The target was the tail fiber assembly protein from Acinetobacter.

Target sequence: MKYFKKVDGSVWAFEQDGSQDELITEEFTAMTAEEIDRHLNPQNYFTDAEKAAIAAQQKMIHAQSEYDRVSIEITRLNDAIEDEDGDLEELNNDKAVLVDYRKSLRTFLKSDGLGELPDEPQQ

Starting minibinder sequence: GPGRKLPRKVAPAFTDEEMRWIKALVEAALRRLDNADDGDDPGDVAETRRVYDRLLPIVELWYAAKAHAAAQ

Modelled complex:
């Protein structure tokens, strides 16, 4: 493939064999090897601060997903408790563990990913 | 005409999961910049802006390429 940058900043790939060359209008400029590499592999040009910020956001996404998952499980436990569907002492203990975990996740989420990600409790 | 192969808009080489992380960072950076006040460390705000300015175009190009591919 050969790569061109459009005036709007987008990057386009054309067949190397010239079969699409009539589609390369004046809106396109041929890209250098460095420009192509910077576009395809921008992670190779991240600073250490950028890498750390991305890693923190990975933890934040995981924490939010865990928060949402646990919230659903707490609702299921509440329904089972209301319906007396099982051992109520065990159900309430399970709920208390998940409520505590969710509080820890909330604290981590407020830290903007700079704190320690809570360990998932045994269920 | 019909059957001609169209050129492709090229995304940065990230997986959907990796881009979700980067997009979340860009969105969080924007919220911090929008909510910044005198209680915030100016150095932290400046670094947040550099991260936002660096990553936003990458996210935009990635989603634009995905949208273009889905429309073909």
């Amino acid at each position: 493939m050969k790569y061109f940058k459009k005036v709007d900043g987008s990057v386009w790939a054309f067949e190397q064999d010239g079969s699409q060359d009539e589609l390369i209008t004046e809106e396109f400029t041929a890209m250098t090897a460095e420009e192509i590499d910077r576009h395809l592999n921008p992670q190779n040009y991240f600073t250490d601060a950028e890498k750390a910020a991305i890693a923190a956001q990975q933890k934040m996404i995981h924490a939010q997903s865990e928060y949402d998952r646990v919230s659903i499980e707490i609702t299921r436990l509440n329904d089972a408790i209301e319906d007396e569907d099982g051992d109520l002492e065990e159900l309430n203990n399970d709920k208390a563990v998940l409520v505590d975990y969710r509080k820890s996740l909330r604290t981590f989420l407020k830290s903007d990913g700079l704190g320690e990600l809570p360990d998932e409790p045994q269920q | 005409g019909p059957g001609r192969k169209l050129p492709r808009k090229v995304a940065p080489a990230f997986t959907d999961e990796e881009m979700r992380w980067i997009k979340a960072l860009v969105e969080a950076a924007l919220r911090r910049l929008d909510n910044a006040d005198d209680g915030d460390d100016p150095g932290d705000v400046a670094e947040t802006r550099r991260v936002y300015d660096r990553l936003l175009p990458i996210v935009e190009l990635w989603y634009a390429a995905k949208a273009h591919a889905a429309a073909q």

Every structure and every effect on binding was computed, not measured.

## Design 1: Lys5

Serine in place of Lys5, in the binder's N-terminal loop, left computed binding about level with the starting sequence, which remained the template for further swaps. Both residues hydrogen-bonded to the target's Gln20 through the backbone, which probably made the lysine side chain dispensable. The binder's Leu6 gained a similar bond, without evident benefit.

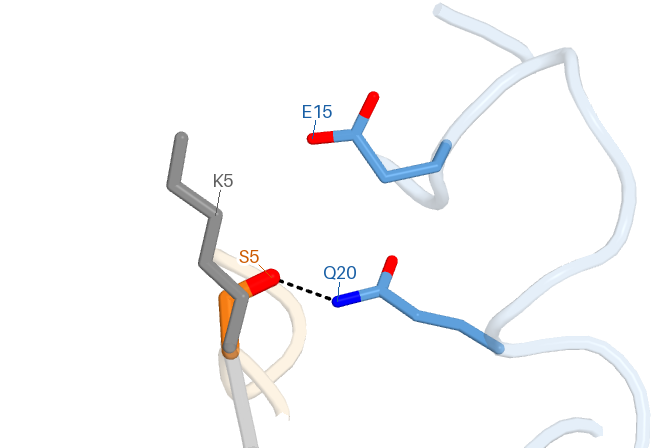
Serine (orange) in place of Lys5 (gray), with target residues Glu15 and Gln20 in blue. The close-ups each come from a single predicted structure, whose polar contacts are dashed; the text counts only contacts that most of the models share.

## Design 2: Val10

With isoleucine in place of Val10, further along the loop, predicted binding was essentially unchanged. Valine lay against the target's Tyr3, Val11, Trp12 and Ala13 and made backbone hydrogen bonds to its Val11 and His39. Isoleucine kept all of this except the Trp12 contact. Both side chains are hydrophobic and beta-branched, which likely suited an extended chain running beside a target strand.

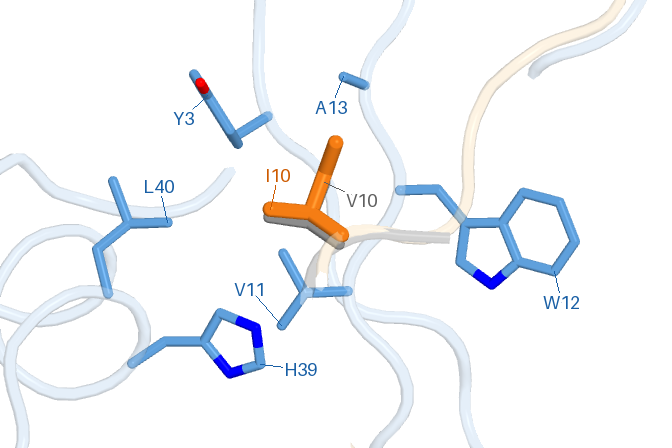
Isoleucine in place of Val10, with the target's Tyr3, Val11, Trp12, Ala13 and His39.

## Design 3: Pro12

Leucine in place of Pro12 sent computed binding sharply down, and the swap was dropped. The loop proline had rested against the target's His39, whereas the leucine variant could not be placed reliably on the target. Proline restricts the backbone and may have held the loop in shape, or leucine may have been too large for the site.

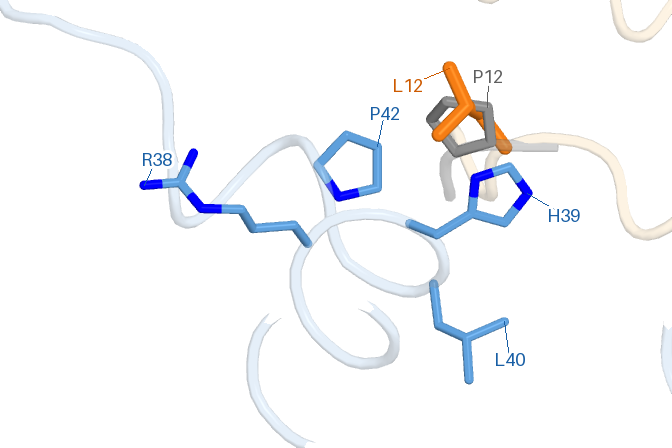
Leucine in place of Pro12, with the target's Arg38, His39, Leu40 and Pro42.

## Design 4: Ala13

Glycine in place of the binder's Ala13 was predicted to improve binding, and this design became the template. The backbone hydrogen bond at this loop position moved from the target's Leu40 to its His39. The binder's Ala11 also gained a bond to His39, and its Leu61 reached the target's Gly9, although some packing on target residues Trp12 and Pro42 was lost. Glycine permits backbone angles that alanine disfavors, which may have let the loop settle better around His39.

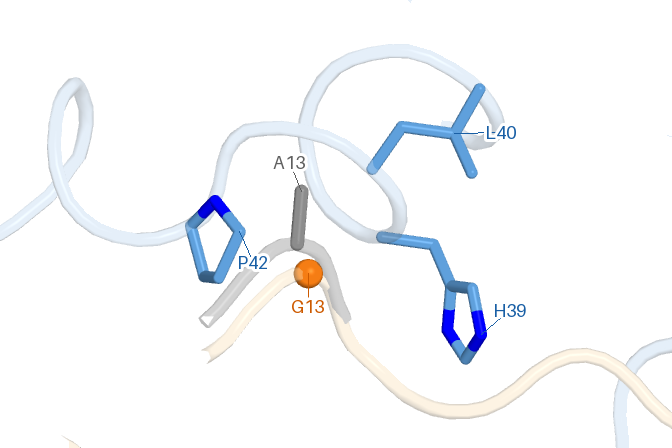
Glycine in place of Ala13, beside the target's His39, Leu40 and Pro42.

## Design 5: Ala11

Proline in place of Ala11 was neither superior nor inferior by the score, so alanine stayed. The backbone hydrogen bond to the target's His39 survived, suggesting that the loop could accommodate a ring here. Elsewhere, the binder's Val10 regained the target's Trp12, while its Leu25 and Leu55 lost some packing.

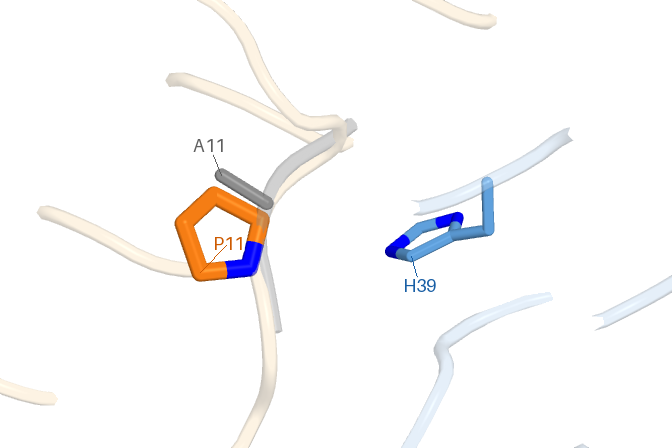
Proline in place of Ala11, next to the target's His39.

## Design 6: Lys9

Phenylalanine in place of Lys9 was predicted to impair binding severely and was not kept. Lysine had lain along Ser10 and Trp12 of the target's strand. The variant had no dependable bound structure, so no new contacts could explain the loss. Possibly a rigid aromatic ring disturbed the loop where a flexible side chain had fitted.

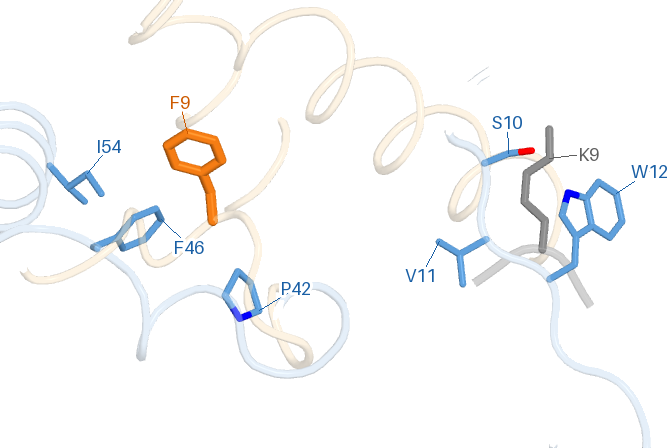
Phenylalanine in place of Lys9, overlaid on the template's pose, with the target's Ser10, Trp12, Pro42 and Phe46.

## Design 7: Trp21

Computed binding went up with proline in place of Trp21, in the binder's first helix, and the swap joined Gly13 in the template. Tryptophan had touched the target's Gln58 and Ile61. Proline kept both and added Ile54 and Gln57, while the binder's Arg20 and Ile22 reached the target's Ile61 and Phe46, respectively. The binder's Arg54 moved away from the like-charged target Arg38, though it also lost its contact with the target's Glu50.

Proline usually destabilizes helices, but here its compact ring may have let the binder sit closer to the target's helix than the bulky indole had allowed.

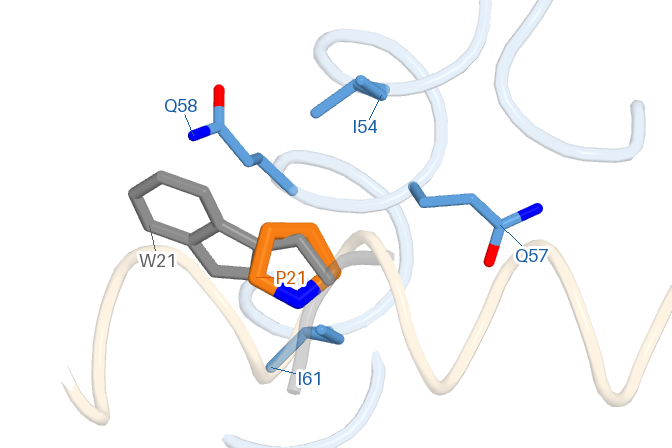
Proline in place of Trp21, facing the target's Ile54, Gln57, Gln58 and Ile61.

## Design 8: Pro7

Tryptophan in place of Pro7 made little difference to predicted binding, and the template stood. The loop proline had sat on the target's Trp12 and Phe14, and tryptophan exchanged Phe14 for Leu23 and Phe28. The binder's Arg8 also gained packing and a salt bridge to the target's Glu15. More contacts thus did not mean a better prediction.

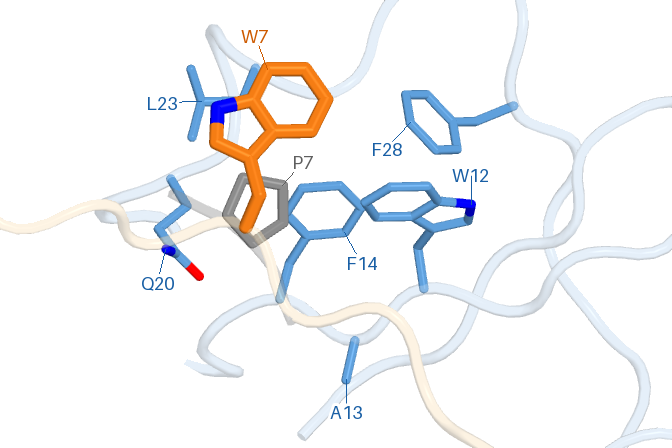
Tryptophan in place of Pro7, among the target's Trp12, Phe14, Leu23 and Phe28.

## Design 9: Leu61

In the binder's second helix, valine in place of Leu61 was about equal to the template by the score and was not adopted. Leucine had touched the target's Gly9 and Ser10, while the shorter valine reached only Gly9. The Ser10 contact apparently contributed little.

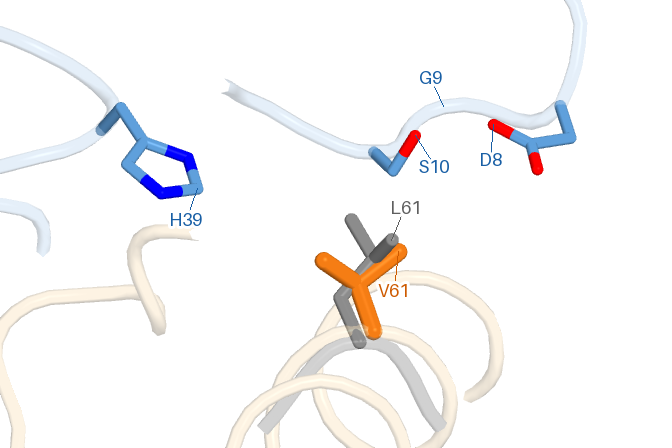
Valine in place of Leu61, near the target's Asp8, Gly9, Ser10 and His39.

## Design 10: Pro7

Computed binding held steady with glutamine in place of Pro7, so proline remained. Glutamine stayed against the target's Trp12 but lost its Phe14, and the binder's Lys5 gave up a backbone bond to the target's Gln20. Even a polar side chain seemed acceptable beside this aromatic patch.

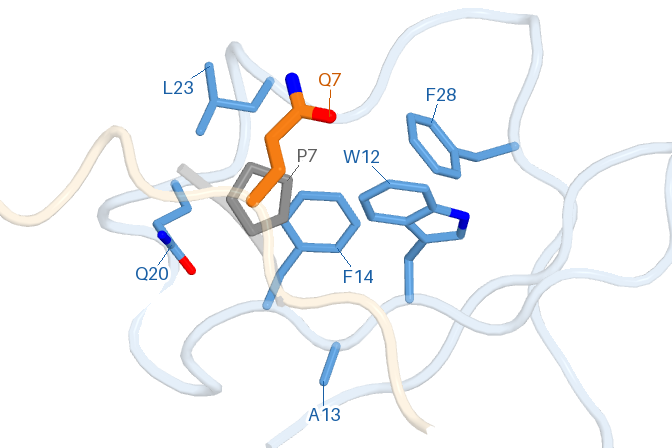
Glutamine in place of Pro7, with the target's Trp12, Phe14 and Gln20.

## Design 11: Pro7

Leucine in place of Pro7 was predicted neither to improve nor to impair binding. It traded the target's Phe14 for Leu23 while keeping Trp12. As with tryptophan, the binder's Arg8 gained a salt bridge to the target's Glu15, and as with glutamine, the bond from the binder's Lys5 disappeared. Extra hydrophobic bulk again offered no net advantage.

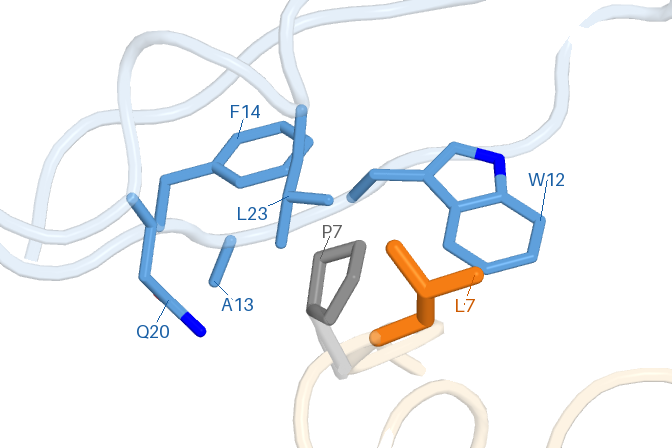
Leucine in place of Pro7, with the target's Trp12, Phe14 and Leu23.

## Design 12: Arg4

With tyrosine in place of Arg4, computed binding stayed about the same, and arginine was retained. Arginine had formed a salt bridge with the target's Glu22, whereas tyrosine only grazed the neighboring Leu23. Charge pairs near a flexible chain end often contribute little because water competes for them, which may have applied here.

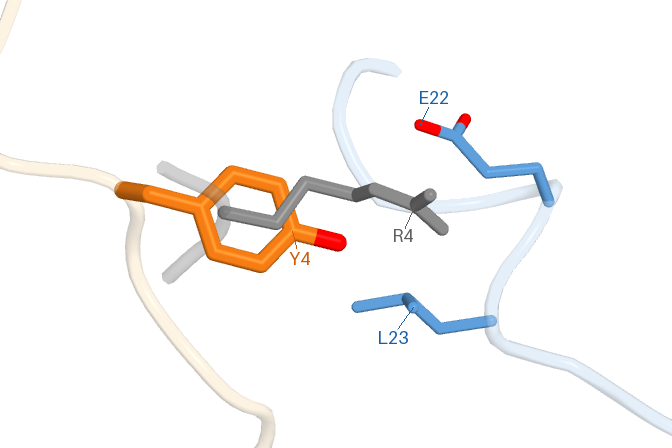
Tyrosine in place of Arg4, near the target's Glu22 and Leu23.

## Design 13: Lys9

Aspartate in place of Lys9 roughly matched the template by the score and was not carried forward. Both residues contacted the target's Trp12, although the binder's Val10 lost touch with the target's Tyr3. Since reversing the charge was tolerated, the earlier loss with phenylalanine more likely reflected bulk or hydrophobicity than a missing positive charge.

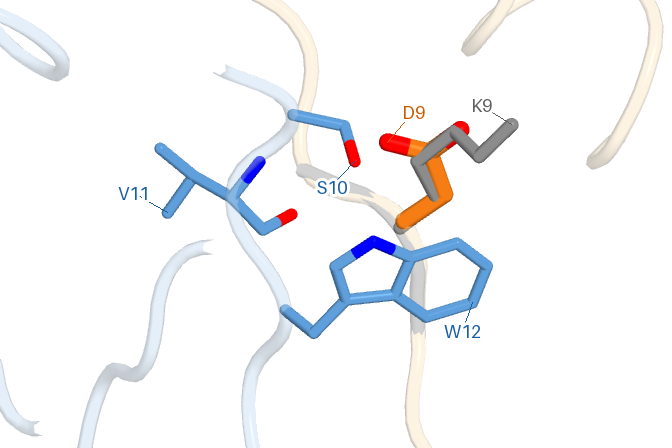
Aspartate in place of Lys9, alongside the target's Ser10, Val11 and Trp12.

## Design 14: Pro7

Alanine in place of Pro7 had no clear effect on predicted binding. Its methyl group was enough to preserve proline's contacts with the target's Trp12 and Phe14. Every residue tried here kept the Trp12 contact and none displaced proline, suggesting that neither size nor rigidity mattered much.

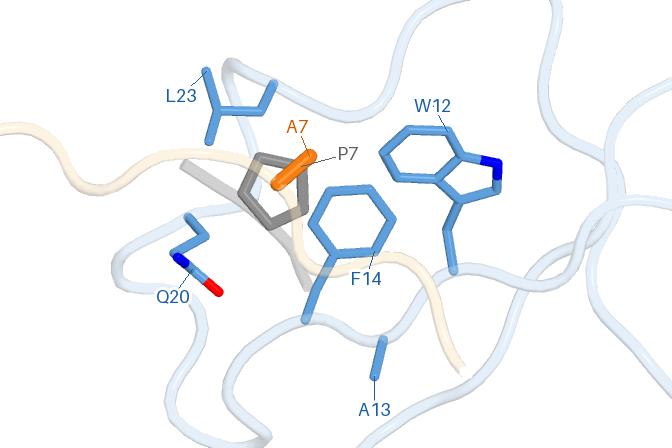
Alanine in place of Pro7, against the target's Trp12 and Phe14.

## Design 15: Leu25

Alanine in place of Leu25, in the first helix, was superior by the score and entered the template alongside Gly13 and Pro21. Leucine had contacted the target's Ala53, Ile54 and Gln57, and alanine let go of Gln57. The binder's Ile22 also lost the target's Phe46. In return, the binder's Arg31 formed a salt bridge with the target's Asp112, and Glu47 and Val51 of the binder's second helix met the target's Ala49. As at position 21, a smaller side chain may have allowed the helices to seat more closely.

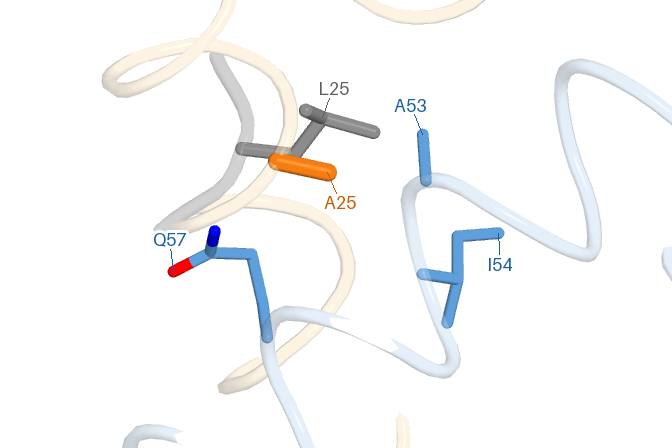
Alanine in place of Leu25, facing the target's Ala53, Ile54 and Gln57.

## Design 16: Arg8

Valine in place of Arg8 left computed binding where it was, and the template kept arginine. Either residue paired its backbone with that of the target's Ala13. Such strand-like hydrogen bonding needs no particular side chain, which probably explained the tolerance.

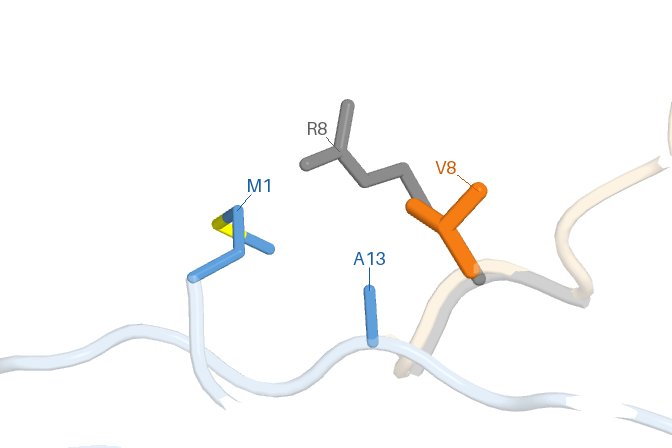
Valine in place of Arg8, with the target's Met1 and Ala13.

## Design 17: Ile22

Predicted binding hardly moved with valine in place of Ile22, and isoleucine stayed. Both residues pressed from the first helix onto the target's Ile54, so the extra carbon of isoleucine appeared unnecessary for this hydrophobic contact.

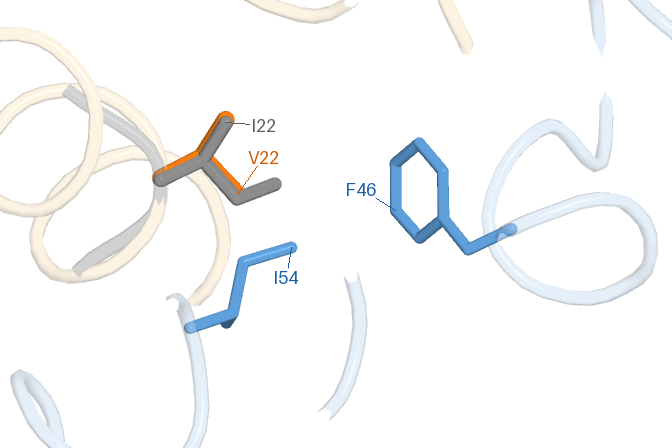
Valine in place of Ile22, near the target's Phe46 and Ile54.

## Design 18: Leu6

Alanine in place of Leu6 came out level with the template by the score and was set aside. The loop's backbone hydrogen bond to the target's Gln20 persisted, and trimming the side chain seemed to remove nothing important.

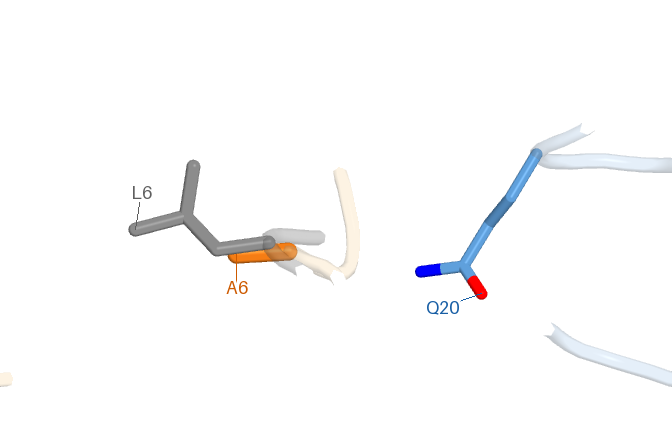
Alanine in place of Leu6, beside the target's Gln20.

## Design 19: Lys in place of Leu6

Lysine in place of Leu6 produced no appreciable change in computed binding, so leucine remained. The backbone bond to the target's Gln20 was lost, and lysine merely brushed that residue and the target's Leu23. The bond itself therefore seemed to count for little.

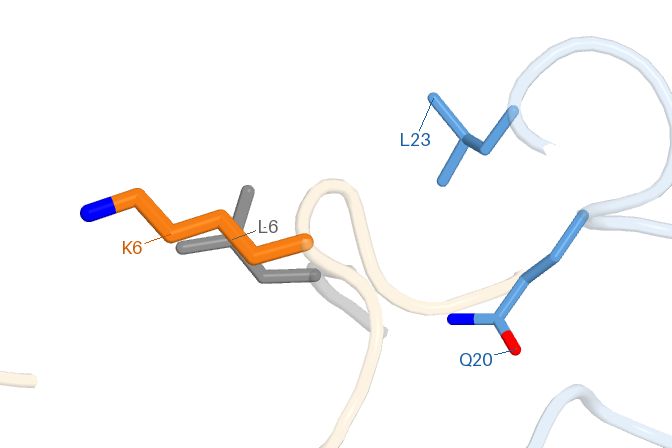
Lysine in place of Leu6, near the target's Gln20 and Leu23.

## What the predictions favored

The best was design 15, which combined glycine in place of Ala13, proline in place of Trp21 and alanine in place of Leu25. Its predicted binding was far better than that of the start.

Final sequence: GPGRKLPRKVAPGFTDEEMRPIKAAVEAALRRLDNADDGDDPGDVAETRRVYDRLLPIVELWYAAKAHAAAQ

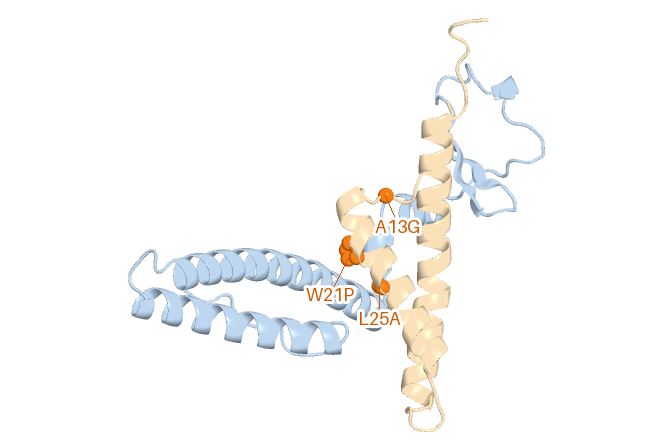
The final complex, with the target pale blue, the binder pale orange and the side chains that differ from the start as orange spheres.

The predictions favored a binder that laid a loop along the target's strand and set its helices against the target's helical surface. In the loop, binder positions 8 and 10 made backbone bonds to the target's Ala13 and Val11, while positions 10, 11 and 13 bonded to its His39. This arrangement was best served by a beta-branched hydrophobic residue at 10, proline at 12 and glycine at 13. The swaps to avoid were leucine at 12 and phenylalanine at 9, whereas either charge was acceptable at 9, and positions 4 to 8 tolerated every swap tried.

In the first helix, the predictions favored compact side chains, proline at 21 and alanine at 25, over bulky tryptophan and leucine against the target's stretch from Ala53 to Ile61. Isoleucine or valine at 22 covered the target's Ile54. The binder's Phe14 and Leu55 supplied hydrophobic contact with the target's Phe46, and its Arg31 and Arg32 paired with the target's Asp112, although no swap tested those positions.